The target was a bacterial ClbS/DfsB family four-helix bundle protein.

Target sequence: MVLQEIIDDIHALKEDLESYERKYGVLSETFYESYINGEAPEDENWVLDWSDWAGAYKIWLRRQEQYRETIS

Starting nanobody, numbered sequentially along the chain: EVQLVESGGGLVQPGGSLRLSCAASGFTSLSYRPIGWVRRAPGKGEELVARINPYVGTTSYADSVKGRFTISADISKNTAYLQMNSLRVEDTAVYYCAKGKLFGSYRVGDFDYWGQGTLVTVSS

Folding the sequences together gives this model.
């Protein structure tokens, strides 16, 4: 990926994370820590959202690493 | 430039099968973002038939096609597939491939990029 694509993706993923944070009332880092430790959604209708939220956070972290590698 | 190209549509008898493909290009940073198949039949509006998040592997289907249709994706080829089995006359529609910029692309209105559509006709 070129640097501008990494930056654009970081911004798009941030939009996803903020949308989930507003919907579920917790910041993504806090959600993710609970999620990877086995917390399951109380509502069956949230299962898809939480899976995608965790995925979005993982990629966002990876893009942050890629950004640092590209500019170092 | 972002492009989506559908293929695999055609004429099939009830009970038959078809496999639709959606080849995406220009998606270097978006290759892992959700892809959906939307169909438009006369008088019925738009229906999101199936959706996949290629990175996570999460899928969802309209109730009308559950158990008959399967969506899949190959990130390395930037391609999504819709396997349609046990086809019915009611499945006759133009099928569009669509891609969203966001992971939260779950509804027709959430998709930002669209193909030209491929016609599926199920006729006895």
């Amino acid at each position: 990926m070129v640097l501008q694509e990494i930056i654009d993706d970081i911004h798009a993923l941030k939009e996803d994370l903020e949308s989930y944070e507003r919907k579920y009332g917790v910041l993504s880092e806090t959600f993710y820590e609970s999620y990877i430790n086995g917390e399951a959604p109380e509502d069956e209708n949230w299962v898809l959202d939480w899976s995608d939220w965790a995925g979005a956070y993982k990629i966002w972290l990876r893009r942050q690493e890629q950004y640092r590698e590209t500019i170092s | 430039e972002v492009q989506l190209v559908e293929s695999g549509g055609g004429l099939v008898q009830p009970g038959g099968s078809l496999r639709l493909s959606c080849a995406a290009s220009g998606f270097t940073s978006l290759s892992y973002r959700p892809i959906g198949w939307v169909r438009r039949a006369p008088g019925k509006g738009e229906e999101l038939v199936a959706r996949i998040n290629p990175y996570v592997g999460t899928t969802s289907y309209a109730d009308s096609v559950k158990g008959r249709f399967t969506i899949s994706a190959d990130i390395s080829k930037n391609t999504a597939y819709l396997q349609m089995n046990s086809l019915r006359v009611e499945d006759t529609a133009v099928y569009y491939c669509a891609k969203g910029k966001l992971f939260g692309s779950y509804r027709v209105g959430d998709f930002d990029y669209w193909g030209q559509g491929t016609l599926v006709t199920v006729s006895s």

Everything said here about structures and binding comes from computer predictions, not from measurements.

The first step combined the binder mutations S29->N in CDR1 and F103->Y in CDR3. S29 only grazed target E5 and D9, whereas F103 lay against target L13, D16, D52, A56 and I59 and hydrogen-bonded to D16 through its backbone. The variant was predicted to bind far worse than the starting design, which remained the parent sequence. No reliable pose emerged. The added hydroxyl may have been hard to accommodate in a partly nonpolar site, but its effect could not be separated from that of S29->N.

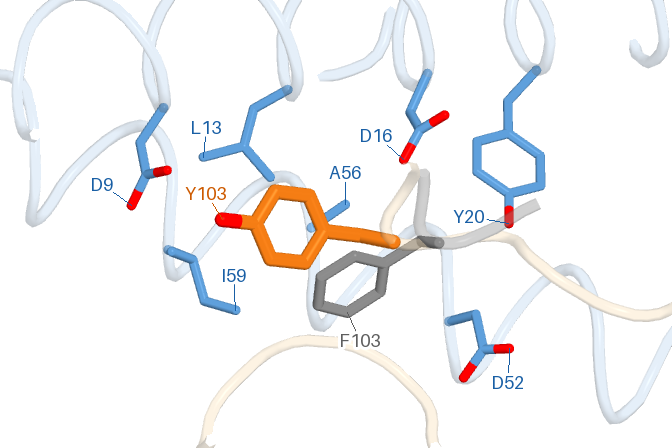
Binder F103->Y, with the old side chain in gray, the new one in orange and target residues, including L13, D16, D52 and A56, in blue. Only one of the repeated predictions is pictured each time, with dashes for its possible hydrogen bonds; a bond that most other predictions lack is treated as absent in the text.

The second step paired S29->G, at the binder's lightly touching edge, with Y106->N in CDR3. Y106 had rested on target L48 and formed hydrogen bonds to D49 and D52. The modelled interface deteriorated, and both mutations were dropped. The binder could not be placed with confidence, perhaps because asparagine, although polar, is too short to reach the same partners.

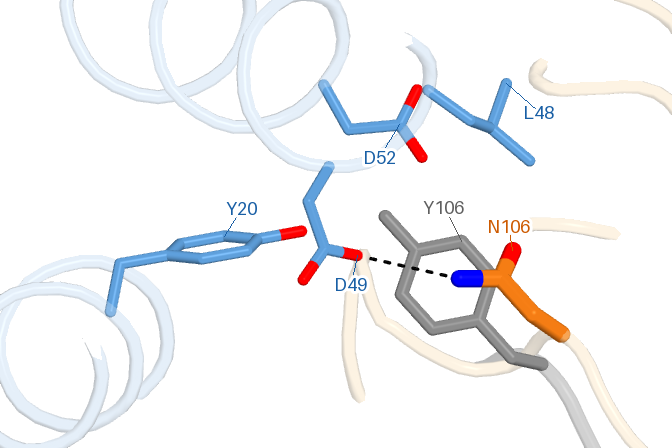
Binder Y106->N beside target Y20, L48, D49 and D52.

Next, binder Y106->N was made alone, replacing the same tyrosine next to target L48, D49 and D52. This variant was also predicted to bind worse than the parent sequence, and its pose was uncertain. The mutation was therefore enough to cause a setback without S29->G. In the starting pose, tyrosine probably did two jobs, offering a ring to the leucine and a hydroxyl to the aspartates.

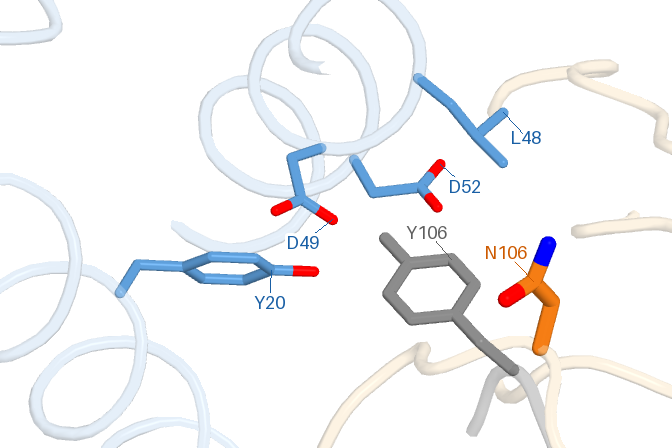
Binder Y106->N laid onto the parent sequence's pose, near target Y20, L48, D49 and D52.

Step four introduced Y32->I and Y106->L into the binder. Y32, in CDR1, had hydrogen-bonded to target D9 and packed against D9, I59 and R63, while Y106 linked target L48, D49 and D52. Predicted binding worsened, leaving the parent sequence in place. There was no dependable pose to inspect, but neither new side chain can form hydrogen bonds, a plausible cost on such an acidic surface.

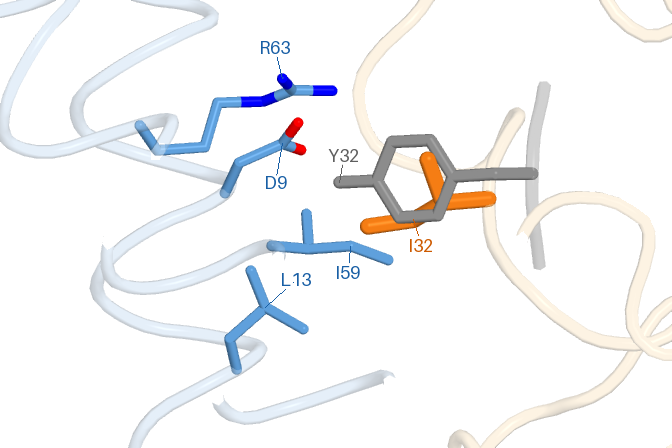
Binder Y32->I with target D9, L13, I59 and R63.

Two binder residues then became alanine, through V56->A and Y106->A. V56, in CDR2, had brushed target S51, D52 and G55, close to the patch that Y106 held. The modelled interface deteriorated sharply, no convincing pose remained, and the pair was discarded. Trimming both side chains may have left too little to cover the area around target D52.

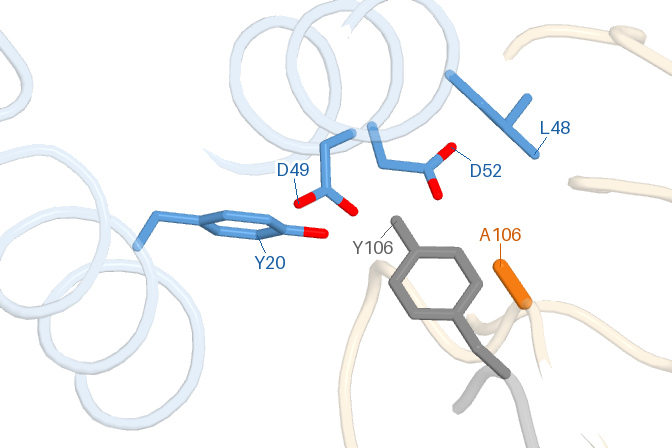
Binder Y106->A near target Y20, L48, D49 and D52.

Step six changed two aromatic residues of CDR3, with F103->N and Y106->M. One had spanned target L13, D16, D52, A56 and I59, and the other had engaged L48, D49 and D52. The variant was predicted to bind about as well as the parent sequence, which was retained.

The binder had shifted, however. Its N103 made a backbone hydrogen bond to target Y20, M106 found no steady partner, and T58 lost its hold on target L48 and D52. In exchange, binder Y32 gained packing on target L13 and a hydrogen bond to D16, while binder L102 met target Y20. These contacts apparently offset the losses, a reminder that a residue's value depends on the pose.

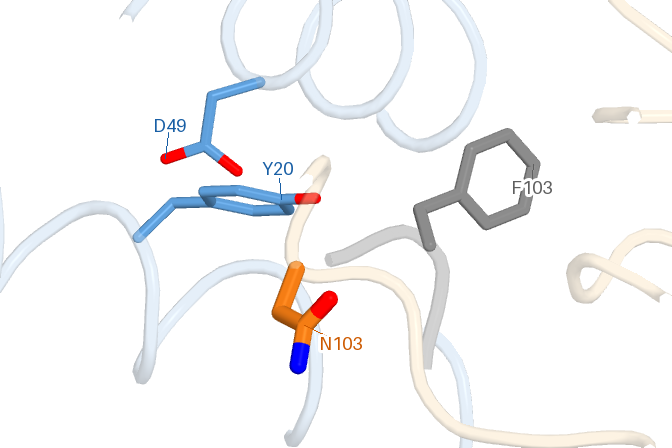
Binder F103->N near target Y20 and D49, with the old binder laid onto the new pose.

The following step brought together binder Y32->F and K101->A. Y32 had contacted target D9, I59 and R63, whereas K101, in CDR3, had no consistent contact. The modelled interface deteriorated, and neither mutation was kept. F32 still packed against target D9 and I59 but lacked the hydrogen bond and the R63 contact. Binder A101 skimmed target D16, and binder Y106 gained hydrogen bonds to the backbone of target L48 and D49. Losing the hydroxyl, or a positive charge near an acidic target, may have outweighed those gains.

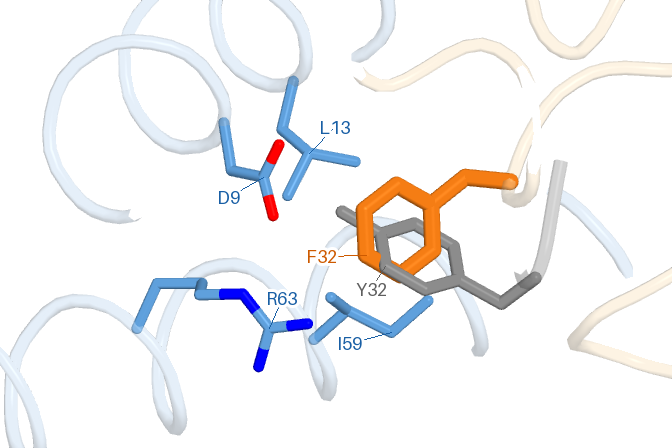
Binder Y32->F alongside target D9, L13, I59 and R63.

In step eight, CDR3 received G104->S and Y106->K. G104 had made only glancing contact with target Y20, while Y106 sat against target L48, D49 and D52. The result was predicted to bind much worse than the parent sequence and had no trustworthy pose. Lysine might seem a natural partner for aspartates, but it lacks a flat ring for packing, and serine may have restricted a loop shape that glycine allowed. Either could have been responsible.

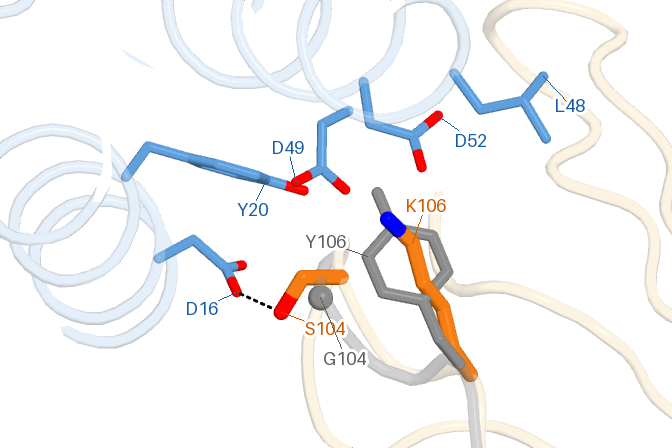
Binder Y106->K and G104->S with target D16, Y20, L48, D49 and D52.

Binder T58->S and F103->I came next. T58, in CDR2, had packed against target L48 and hydrogen-bonded to D52, and F103 had occupied the site between target L13 and A56. A large deterioration of the modelled interface followed, so the parent sequence stood. With the pose unresolved, shape was only a possible explanation: serine lacks threonine's methyl group, and isoleucine branches close to the backbone.

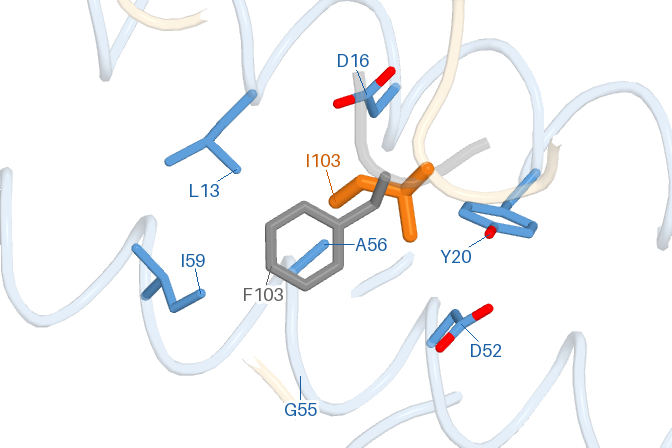
Binder F103->I among target residues including L13, D16, D52, A56 and I59.

Step ten made binder Y32->I by itself, exchanging the tyrosine that touched target D9, I59 and R63. The variant was predicted to bind worse and was set aside. Its placement was uncertain, as it had been when Y106->L accompanied this mutation. Isoleucine presumably gave up the tyrosine's contacts without the loop finding substitutes.

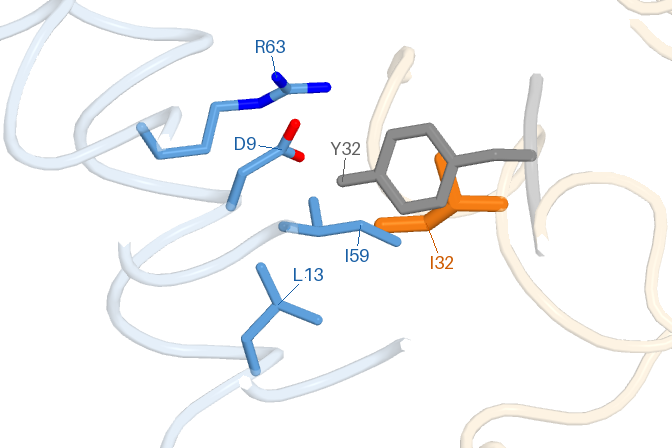
Binder Y32->I next to target D9, L13, I59 and R63.

The binder then received R33->S and F103->L. R33, in CDR1, had lightly touched target A12, L13 and D16, and F103 had packed against the latter two as well as D52, A56 and I59. Relative to the parent sequence, the modelled interface deteriorated greatly, with no credible pose. Removing a positive charge near target D16 could have hurt, as could a poorer fit of leucine in the phenylalanine's site.

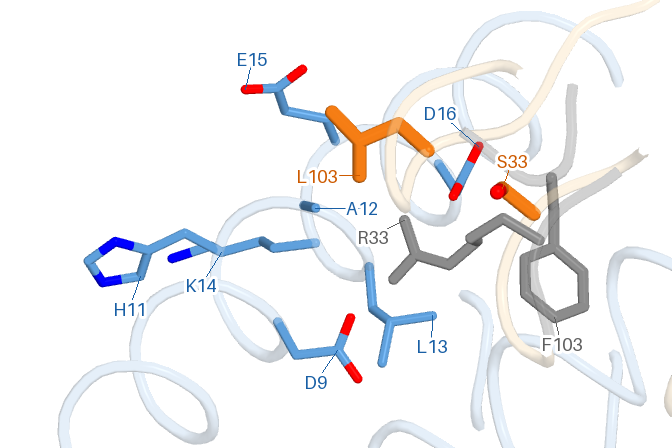
Binder F103->L and R33->S laid onto the parent sequence's pose, with target residues including A12, L13, E15 and D16.

Step twelve was a single CDR2 mutation, R51->I, at an arginine that formed a salt bridge with target D52. Predicted binding became far worse, and the arginine stayed. Although no reliable pose showed the consequences, the loss could be assigned to this position. A short, nonpolar side chain probably left the target's carboxylate without a charged partner.

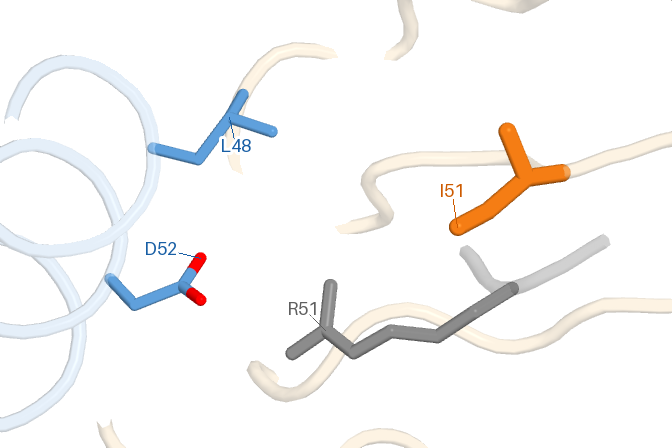
Binder R51->I beside target L48 and D52.

Another single mutation, Y32->N, put a small amide where the binder's tyrosine had met target D9, I59 and R63. The modelled interface deteriorated compared with that of the parent sequence, and the binder's position became uncertain. An ability to form hydrogen bonds was apparently not enough here, perhaps because asparagine has less reach and packing surface.

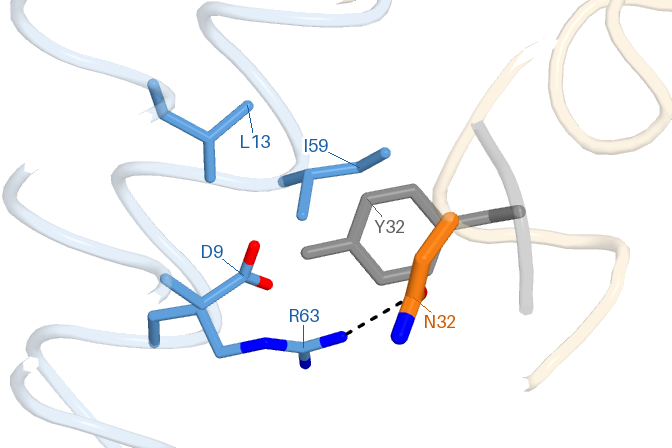
Binder Y32->N near target D9, L13, I59 and R63.

Step fourteen joined binder R33->H to L102->N. R33 had lain at the fringe of target A12, L13 and D16, while L102, in CDR3, leaned on target E15 and D16. This pair was predicted to bind far worse and was not carried forward. No pose could be trusted. Histidine is shorter than arginine and mostly neutral, and asparagine offers less nonpolar surface than leucine, so both may have loosened the fit around target D16.

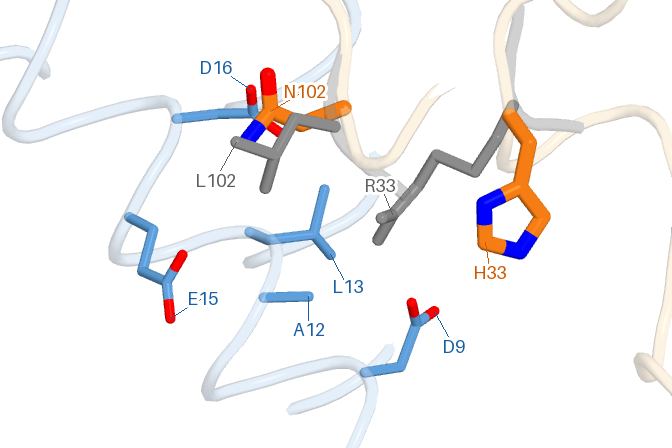
Binder L102->N and R33->H laid onto the parent sequence's pose, with target D9, A12, L13, E15 and D16.

Two lysines entered CDR1 in the next step, as S29->K and Y32->K. S29 had just reached target E5 and D9, and Y32 had bonded to D9 while resting on target I59 and R63. The modelled interface deteriorated severely, leaving no dependable pose, and the parent sequence was unchanged. Positive charge near acidic residues did not suffice, possibly because the lysines were poorly positioned or one came too close to target R63.

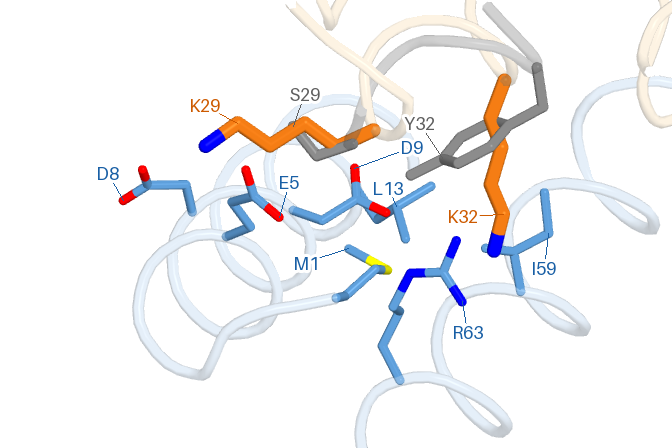
Binder Y32->K and S29->K laid onto the parent sequence's pose, near target residues including E5, D8, D9 and R63.

Step sixteen altered the same binder positions with S29->G and Y32->L, replacing the serine near target E5 and D9 and the tyrosine against D9, I59 and R63. The variant was predicted to bind far better and became the parent sequence.

The new residues themselves did little at the interface: G29 grazed target D8, D9 and A12, and L32 had no lasting contact. Their neighbors made the gains. Binder T28 now packed against target D8, and binder L30 lay on target D9 and hydrogen-bonded to it through the backbone, although binder Y55 lost its contact with target I59. Glycine's flexibility and the removal of the ring may together have let CDR1 settle differently. Neither mutation was tested alone, so the credit belonged to the pair.

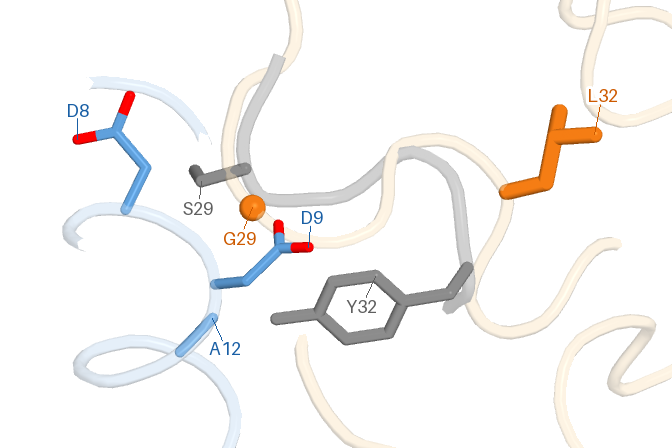
Binder S29->G and Y32->L near target D8, D9 and A12, with the old binder laid onto the new pose.

On this background came binder F103->M. In the new parent sequence, F103 packed against target L13, D16, Y20, D52 and A56, with a backbone hydrogen bond to D16. The modelled interface improved, and the mutation was kept. M103 preserved that bond and the packing on D16, D52 and A56. Binder R33 gained packing against target D16, while binder L102 lost it. Methionine touched fewer residues, so its own contacts did not explain the gain. Its flexible, unbranched chain may have fitted the site while leaving room for R33.

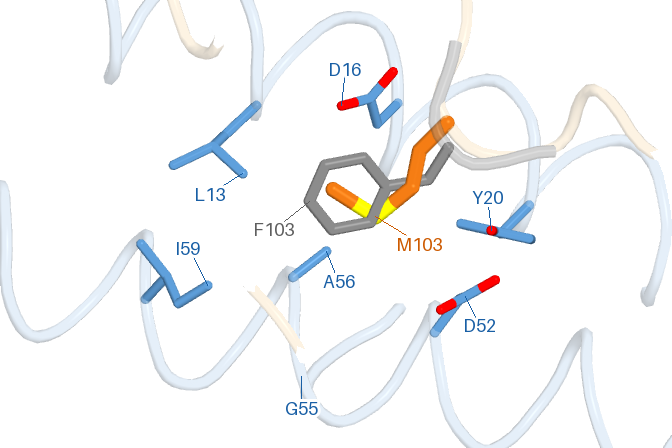
Binder F103->M among target residues including L13, D16, Y20, D52 and A56.

The best design overall carried S29->G, Y32->L and F103->M. It had a confidently modelled interface and was predicted to bind far better than the starting nanobody.

Final sequence: EVQLVESGGGLVQPGGSLRLSCAASGFTGLSLRPIGWVRRAPGKGEELVARINPYVGTTSYADSVKGRFTISADISKNTAYLQMNSLRVEDTAVYYCAKGKLMGSYRVGDFDYWGQGTLVTVSS

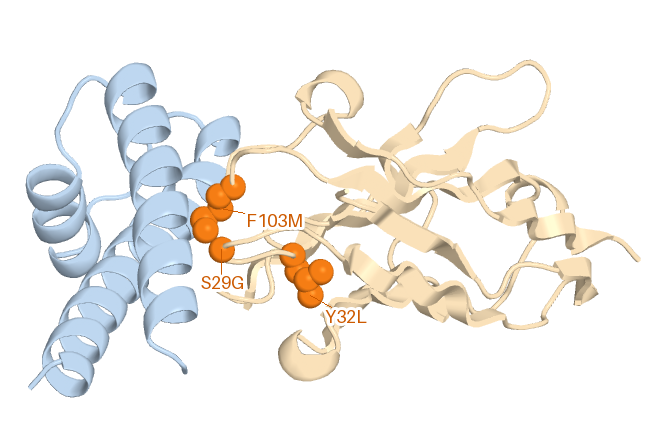
The whole final complex, with the target in pale blue, the binder in pale orange and the S29->G, Y32->L and F103->M sites as orange spheres.

On this target, the predictions favored a binder that gave the aspartates well-placed partners and packed closely around them. Target D52 was central, receiving a salt bridge from binder R51 and hydrogen bonds from N53, T58 and Y106, with V56 packed alongside. Tyrosine suited binder position 106 in this pose, where it rested on target L48 and also bonded to Y20 and D49. Target D16 took a salt bridge from binder R33 and a backbone hydrogen bond from position 103, where flexible, nonpolar methionine was preferred, while binder L102 covered target E15. In CDR1, the predictions favored G29 together with L32, with T28 and L30 making the contacts to target D8, D9 and L13.

The predictions disfavored replacing binder R51 with isoleucine, Y106 with asparagine, or Y32 with either. Less certainly, because these came in pairs, they disfavored losing R33 or L102, putting tyrosine, isoleucine or leucine at position 103, and adding lysine at positions 29, 32 or 106, despite the acidic residues nearby.